# Designing a minibinder for the AbiEi C-terminal domain

The target is an AbiEi antitoxin C-terminal domain-containing protein, known from ecological metagenomes. The binder is a 65-residue minibinder built from three helices.

Target sequence: MFGIRKEWIEEAQINITDKEKTIIDCLDIPQYCGGIIEVAKALKNNKFDRKKLENYAQRIGNSGVLRRLGYLYELLNIKIKLPKLNIRNYLLLDPTMPKKGPESAKWRLIINLDEKVLGEFE

Starting binder sequence: ESLPARYRRLLESAKTFSEAVRIMREFLRLAEENPEKDDPEFQREAEEAKKLFRKLFRKFMLGEN

Modelled complex:
């Protein structure tokens, strides 16, 4: 009992209430949440702490998270402060869907979902 | 008991959504390393675990049942 590890305590506390981390994990691996449409619904239907999202997106070190978050918030007309992306390659917006669709040069994404479907929950 | 079946059972026992996320993250990592990952039965069972997680996600993040 004596000597409970700090890592265990911190991990348990972080995981109890942290919906911002959950969304960041879903942007990192969209398969968790059934794809990007479900993530977009969650972003619209919940109140997230934008500073926590910005912090977590930067700390995870995955440009895919930053690109997807930036694109989705722009679509939802929500301002968010993200670091400048100096990346030339393109990623799929939704890795669970086929590779086809227009490109977003700003976010270096292939928009392989129907933006009409994404707009239906606006 | 197969890897997907074990992790589906763990998902059923999760007490918080954050716990469910951790369970799925671990499952997806281990499934990619699994030599049976391309077996049709493994894939079918893996899809069942993913369906359960999506249901939990909708419940806790979207207010759906």
């Amino acid at each position: 009992m004596f000597g409970i590890r700090k890592e265990w305590i911190e991990e348990a506390q972080i995981n109890i209430t942290d919906k911002e981390k959950t969304i960041i994990d879903c942007l990192d691996i969209p398969q968790y949440c059934g794809g990007i449409i479900e993530v977009a619904k969650a972003l619209k239907n919940n109140k997230f702490d934008r500073k926590k999202l910005e912090n977590y997106a930067q700390r995870i070190g995955n440009s895919g998270v930053l690109r997807r978050l930036g694109y989705l918030y722009e679509l939802l007309n929500i301002k968010i402060k993200l670091p400048k992306l100096n990346i030339r390659n393109y990623l799929l917006l939704d890795p669970t869907m086929p590779k086809k669709g227009p490109e977003s040069a700003k976010w270096r994404l292939i928009i392989n979902l129907d933006e009409k479907v994404l707009g239906e929950f606006e | 008991e197969s890897l997907p079946a074990r992790y589906r059972r763990l998902l059923e026992s999760a007490k918080t959504f954050s716990e469910a996320v951790r369970i799925m993250r671990e499952f997806l990592r281990l499934a990619e390393e699994n030599p049976e990952k391309d077996d049709p039965e493994f894939q079918r069972e893996a899809e069942e675990a993913k369906k359960l997680f999506r249901k939990l996600f909708r419940k806790f993040m979207l207010g759906e049942n």

The site combines the target's first residues, the loop around Asn15 and several helices. It offers greasy and aromatic surface at Phe2, Trp8, Ile23 and Tyr32, ringed by charges: Lys19, Lys41, Asp18, Asp25 and Glu38. A binder has to cover the first kind and answer the second.

Every pose and verdict below is a structure prediction model's opinion of the interface; nothing here was measured in a lab. The starting binder has no settled predicted pose, so its contacts can't be listed. Each round tests substitutions on the parent, the best design so far, and only a predicted improvement replaces it.

## The middle of helix 2 and the end of helix 3

Does Met61→Leu, near the end of the binder's helix 3, impair binding to the target?

Prediction: Yes, binding is impaired, and the parent stays. Both side chains are hydrophobic, and neither has a reliable modelled position against the target. The contacts therefore leave this result unexplained.

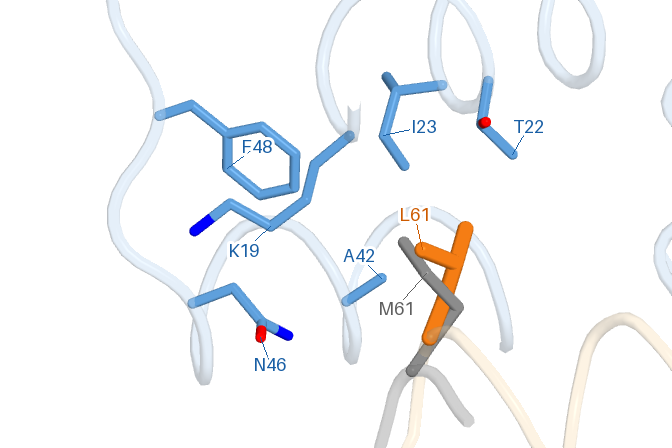
Met61→Leu, with the old side chain gray, the new one orange and target residues including Lys19, Ile23 and Ala42 blue. Each close-up shows one of several predicted models, with close polar atoms joined by dashes; some don't hold up in repeat predictions, and the text doesn't count them.

Position 61 returns, now with two helix 2 substitutions. After Ser18→Thr + Met24→Phe + Met61→Gln, does the binder attach better than before?

Prediction: No, it attaches less well, and the parent is kept. Gln61 is more polar than methionine, which may suit a greasy surface poorly. With three changes at once and no dependable pose, that is only a possibility.

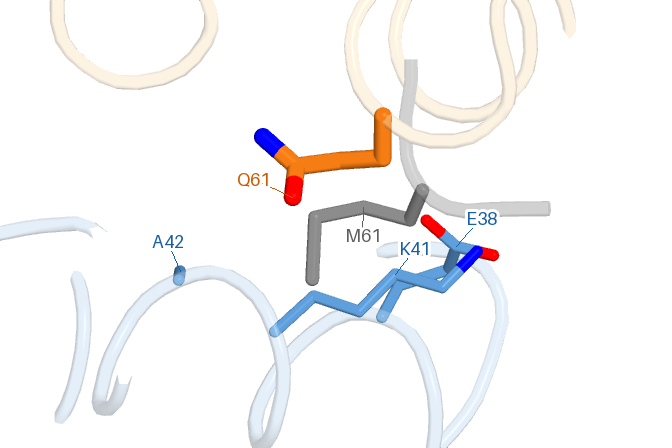
Met61→Gln near target residues Glu38, Lys41 and Ala42, with the old binder laid onto the new pose.

Would the Ser18→Asn + Val21→Glu + Leu62→Asn variant, more polar at three helical positions, outcompete the parent?

Prediction: Plausibly not; the two look evenly matched, so the parent remains. No contact is settled before or after, so the tie doesn't show that any one of these polar residues is harmless.

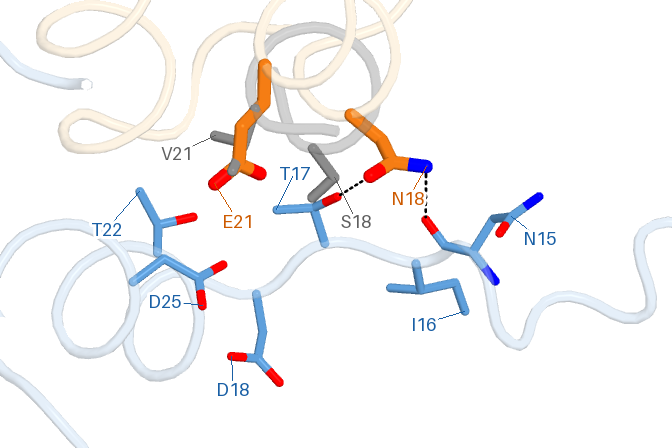
Val21→Glu and Ser18→Asn, with target residues including Asp18, Thr22 and Asp25.

Does Met24→Ile + Arg25→Ile + Arg54→Tyr, which removes two positive charges, impair binding?

Prediction: Yes, binding is impaired, and the parent is unchanged. Losing two arginines may matter beside a target with exposed acids. No modelled contact confirms it, and the three effects can't be separated.

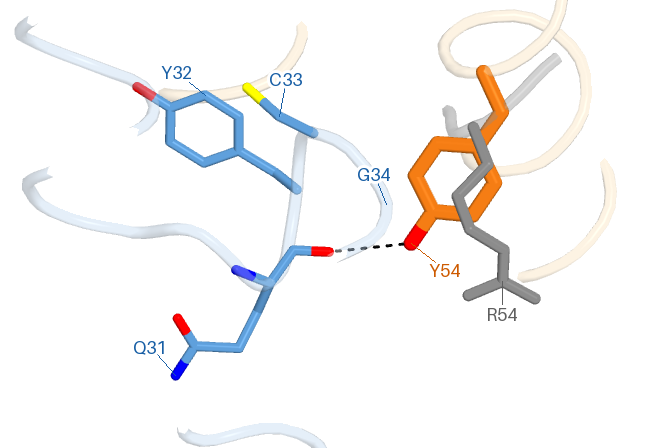
Arg54→Tyr near target residues Tyr32, Cys33 and Gly34.

Now Arg25→Phe + Phe53→Ala + Phe57→Met adds one aromatic ring and removes two. Does the binder attach better afterward?

Prediction: No, it attaches less well, and the parent holds. The loss of aromatic bulk on helix 3 may contribute, but without a settled pose the contacts can't say which change matters.

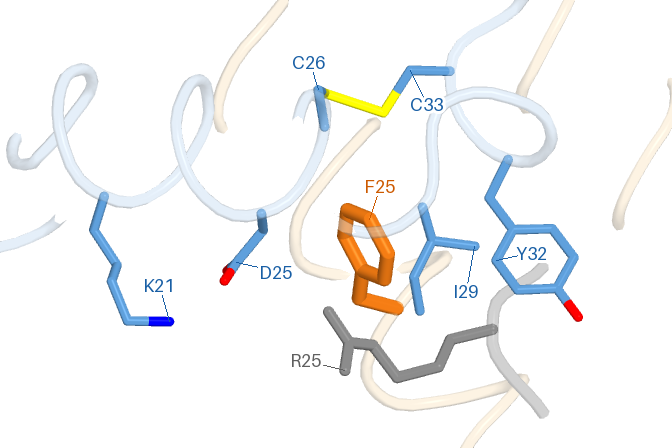
Arg25→Phe with target residues including Asp25, Ile29 and Tyr32.

## Helix 2 against Asp25 and Tyr32

Val21→Phe + Leu28→Val enlarges one helix 2 side chain and trims another. Would this variant outcompete the parent?

Prediction: Yes, plausibly it would, and it becomes the new parent. Neither position had a settled contact before. Now Phe21 rests on the target's Asp25 and Val28 on its Tyr32. The larger ring at 21 may reach more surface, but the pair shares the credit.

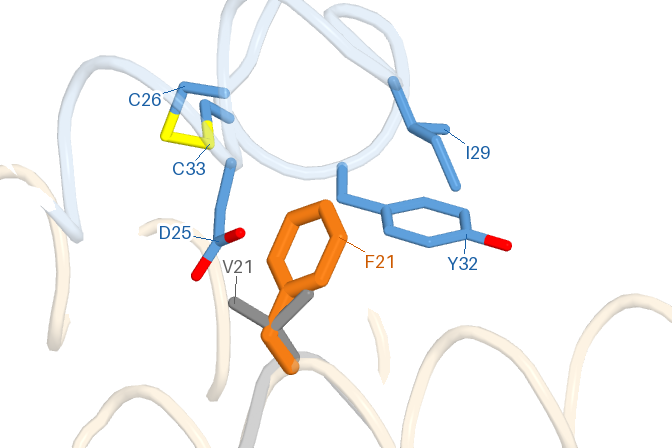
Val21→Phe near target residues Asp25, Ile29 and Tyr32, with the old binder laid onto the new pose.

## Helix 3 beside Lys19 and Ala42

In the new parent, Met61 lies against the target's Lys19, Thr22, Ala42 and Phe48, and its backbone hydrogen-bonds to Asn46. Does Lys15→Arg + Phe60→Trp + Met61→Arg impair binding?

Prediction: Yes, binding is badly impaired, and the parent stays. All of Met61's modelled contacts lose their reliable placement. Arg61 would bring positive charge toward Lys19, a likely source of repulsion. Lys15 and Phe60 had no lasting contacts to lose, yet their replacements can't be cleared of blame.

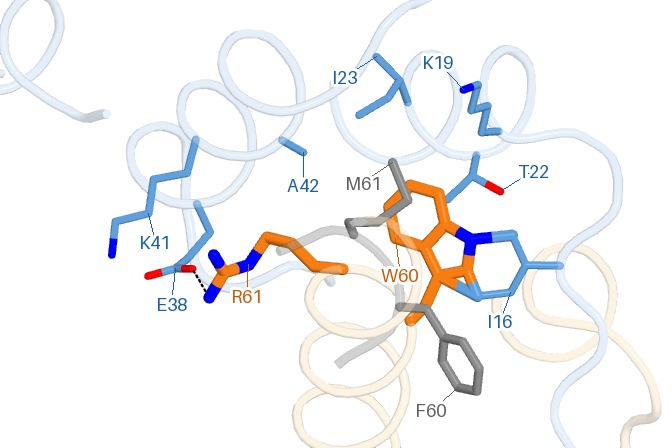
Met61→Arg and Phe60→Trp, with target residues including Lys19, Glu38 and Ala42.

## Tyr32, Cys33 and Glu38

Met24, on helix 2, lies against the target's Tyr32. After Met24→Gln, does the binder attach better than before?

Prediction: No, about as before, so the parent is kept. Gln24 still covers Tyr32, which may be why little changes. The modelled pose does shift, and the binder's Arg54 loses its contact with Cys33.

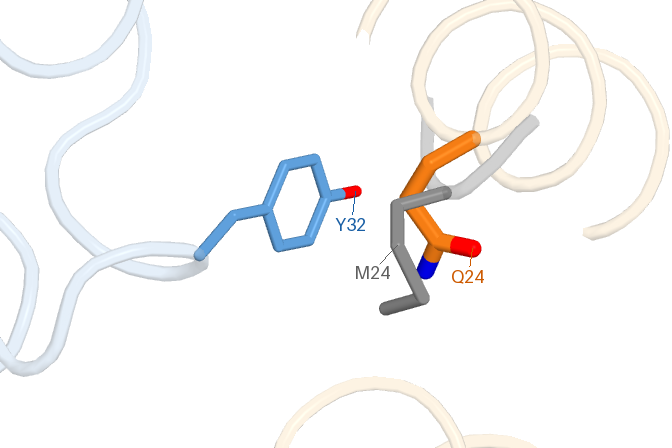
Met24→Gln beside target residue Tyr32.

On helix 3, Phe53 covers Tyr32, while Arg58 forms a salt bridge with Glu38 despite sitting near the like-charged Lys41. Would the Phe53→Leu + Arg58→Asn + Phe60→Asn variant outcompete the parent?

Prediction: No, plausibly it would lose, and the parent remains. Both helix 3 contacts lose their dependable placement. Neutral Asn58 can't form a salt bridge with Glu38, a likely part of the cost. Phe60 had no steady contact, and the three effects remain entangled.

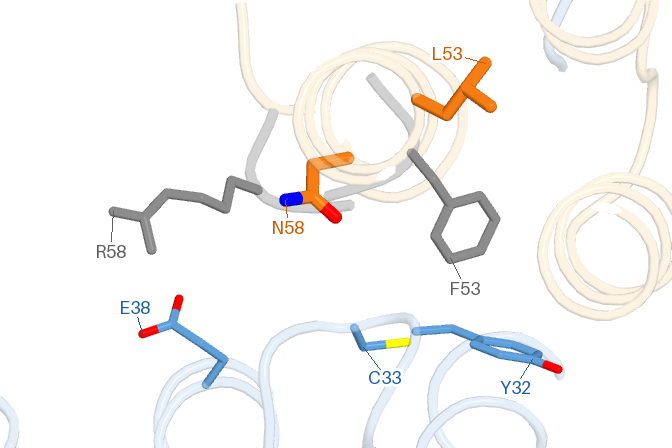
Arg58→Asn and Phe53→Leu near target residues Tyr32, Cys33 and Glu38, with the variant laid onto the parent's pose.

Phe17, at the start of helix 2, lies against the target's Thr22. Does Phe17→Glu + Met24→Glu impair binding?

Prediction: Yes, binding is badly impaired, and the parent holds. The contacts with Thr22 and Tyr32 both lose their settled positions. Two negative charges replace two hydrophobic side chains, which probably disfavors burial, though neither change is tested alone.

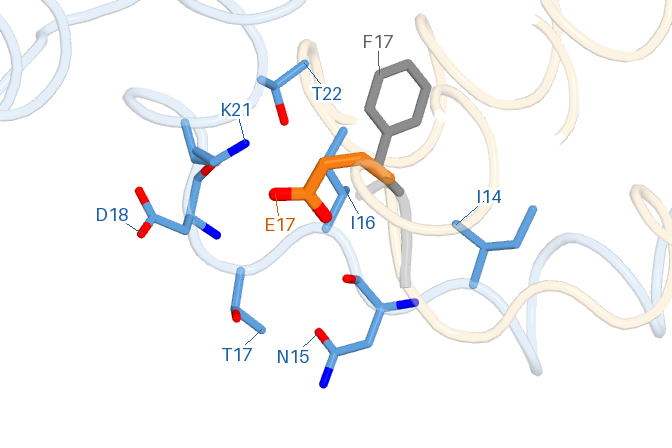
Phe17→Glu with target residues including Ile14, Asp18 and Thr22, with the variant laid onto the parent's pose.

Arg54, on helix 3, touches the target's Cys33 and Gly34. With Arg54→Tyr alone, does the binder attach better than before?

Prediction: No, it attaches less well, and the parent is unchanged. Tyr54 has no reliable modelled position, so arginine's contacts are no longer assured. Why tyrosine can't replace them isn't clear from the contacts.

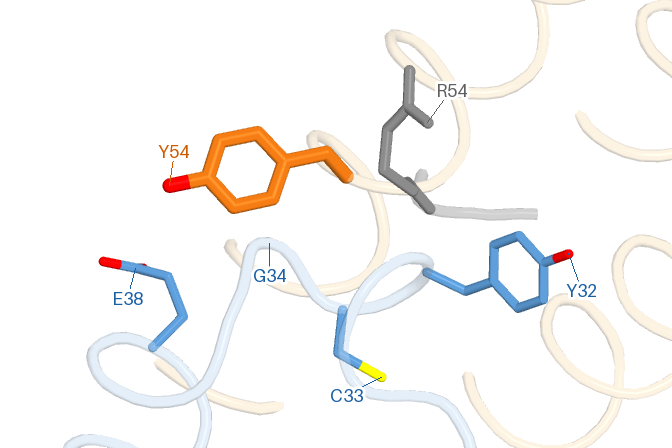
Arg54→Tyr near target residues Tyr32, Cys33, Gly34 and Glu38.

Would the Phe21→Val + Met24→Leu variant, which restores the starting residue at 21, outcompete the parent?

Prediction: Plausibly not; they look evenly matched, and the parent stays. Val21 makes only slight contact with Asp25, whereas Leu24 keeps Met24's place on Tyr32. The pose shifts too. Retaining the Tyr32 contact may offset the smaller residue at 21, but the pair can't prove it.

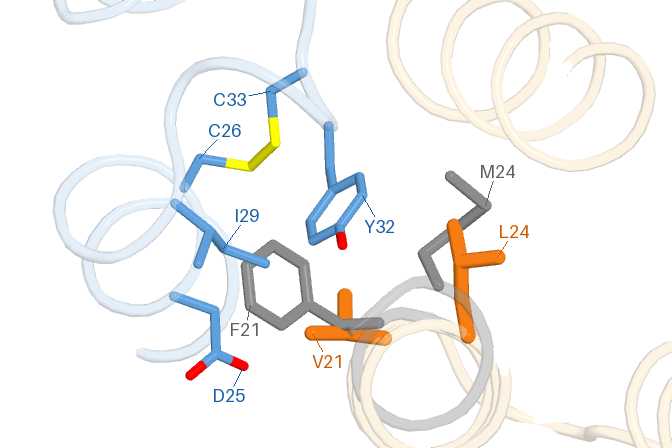
Phe21→Val and Met24→Leu with target residues including Asp25, Ile29 and Tyr32.

## The start of helix 2, near Ile14 and Thr22

Does the single substitution Phe17→Leu, which swaps a ring for a smaller aliphatic side chain, impair binding?

Prediction: No, it improves binding by a large margin, and this variant becomes the new parent. Leu17 keeps the contact with the target's Thr22 and adds one with Ile14. The smaller side chain may let the surfaces settle more closely. As the pose shifts, the binder's Glu12 meets Trp8, and Ser18 touches Lys21 while its backbone hydrogen-bonds to Thr22. Met61 gives up Thr22, and Arg58 no longer sits near Lys41.

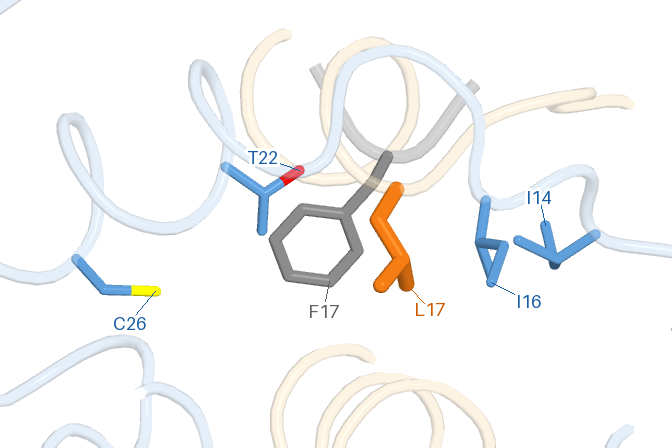
Phe17→Leu near target residues Ile14, Ile16, Thr22 and Cys26.

## From Trp8 across to Ala42

Met24→Thr + Leu56→Ile + Met61→Leu touches helices 2 and 3. After it, does the binder attach better than before?

Prediction: Yes, it attaches better, and this variant becomes the new parent. Thr24 stays on the target's Tyr32 and Ile56 on its Trp8. Leu61 trades Ile23 and Phe48 for Ile16, keeping Lys19, Ala42 and the backbone hydrogen bond to Asn46. Elsewhere, the binder's Thr16 gains a hydrogen bond to Asp18, while Phe21 loses Ile29. Preserved hydrophobic cover may help, but the three share the credit.

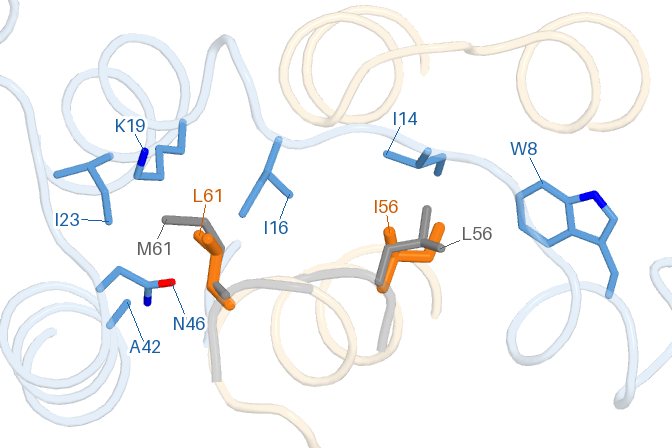
Met61→Leu and Leu56→Ile, with target residues including Trp8, Ile16, Lys19 and Ala42.

Would the Glu12→Leu + Val28→Glu + Leu52→Tyr variant, with one change on each helix, outcompete the parent?

Prediction: No, plausibly it would lose heavily, so the parent is kept. Leu12 still meets the target's Trp8 and Glu28 still meets Tyr32, but Tyr52 drops Leu52's contact with Ile9. On helix 1, Pro4 and Tyr7 come away from Phe2, and Arg8 loses its hydrogen bond to the backbone of Gly3. Tyrosine's extra bulk may fit badly at 52, though the other two changes could also contribute.

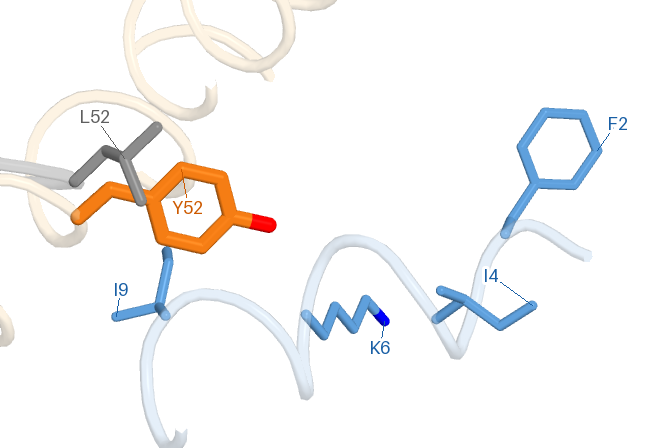
Leu52→Tyr near target residues Phe2, Ile4, Lys6 and Ile9.

## Helix 1, the Asp18 loop and the Lys41 edge

Arg8 touches the target's Phe2, Gly3 and Ile4, and the binder's Thr16 hydrogen-bonds to Asp18. Does Arg8→Phe + Thr16→Lys + Leu17→Thr impair binding?

Prediction: Yes, binding is badly impaired, and the parent remains. Phe8 keeps only a slight contact with Ile9, and Lys16 loses the Asp18 bond. Thr17 gains a hydrogen bond to Thr22 but gives up Ile14. Phenylalanine can't replace arginine's polar bond to the backbone of Gly3, one plausible cost among several.

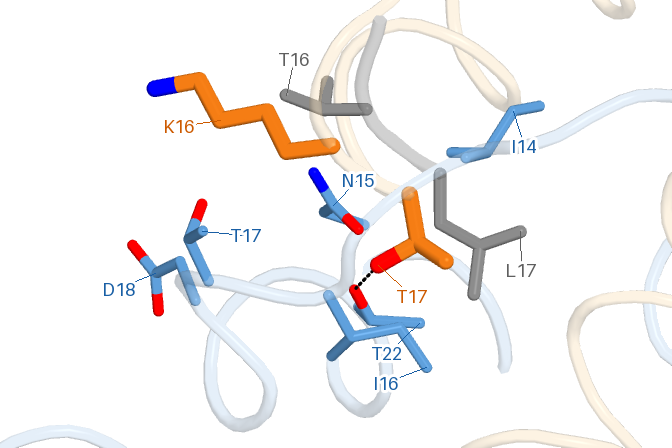
Leu17→Thr and Thr16→Lys, with target residues including Ile14, Asp18 and Thr22.

Leu62, at the end of helix 3, covers the target's Lys41 and Ala42. After Thr16→Ser + Leu62→Asn, does the binder attach better than before?

Prediction: No, it attaches less well, and the parent holds. Asn62 keeps those contacts and adds hydrogen bonds to Glu38, Ala42 and Asn45. Ser16, however, loses the bond to Asp18, and Pro4 leaves Phe2. The new polar bonds may not repay what is lost elsewhere.

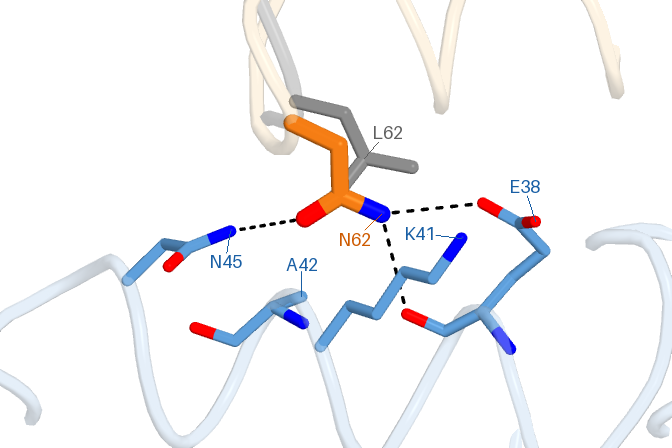
Leu62→Asn near target residues Glu38, Lys41, Ala42 and Asn45.

## The whole interface

The overall best is the variant that introduced Thr24, Ile56 and Leu61, which also carries Leu17, Phe21 and Val28. It is predicted to bind far better than the starting design.

Final binder sequence: ESLPARYRRLLESAKTLSEAFRITREFVRLAEENPEKDDPEFQREAEEAKKLFRKIFRKFLLGEN

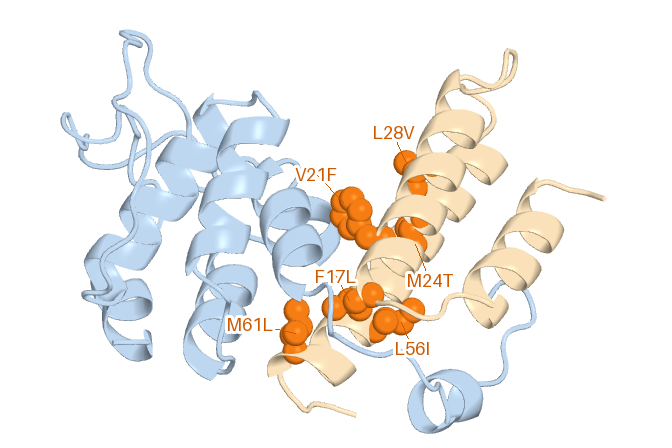
The whole final complex, with the target pale blue, the binder pale orange and the side chains that differ from the start shown as orange spheres.

## What this target wants from a binder

The predictions favor a medium-sized aliphatic residue at 17, facing Ile14 and Thr22. Leucine's gain over phenylalanine is the clearest lesson because it was tested alone; glutamate and threonine appear there only in losing combinations. At 61, a hydrophobic residue beside Lys19 and Ala42 looks sensible, and Arg61 looks risky. Leucine's value there seems to depend on context, since it loses alone in the starting design but belongs to a later winning trio.

Position 24 is more forgiving. Methionine, glutamine, leucine and threonine all keep contact with Tyr32, while glutamate appears only in a heavy loss. Phe21 belongs to a winning pair, yet returning to valine alongside Leu24 costs nothing clear.

Keep Arg54, whose replacement by tyrosine loses even alone. Arg58 has a good partner in Glu38, and Arg8 suits the target's first residues. Thr16 answers Asp18, and both replacements tried there lose that bond. Leu52 and Leu62 are best left hydrophobic, though the evidence comes from combined changes. Above all, avoid placing acids where helix 2 needs greasy cover, or trading an established contact for a new polar bond without checking the rest of the interface.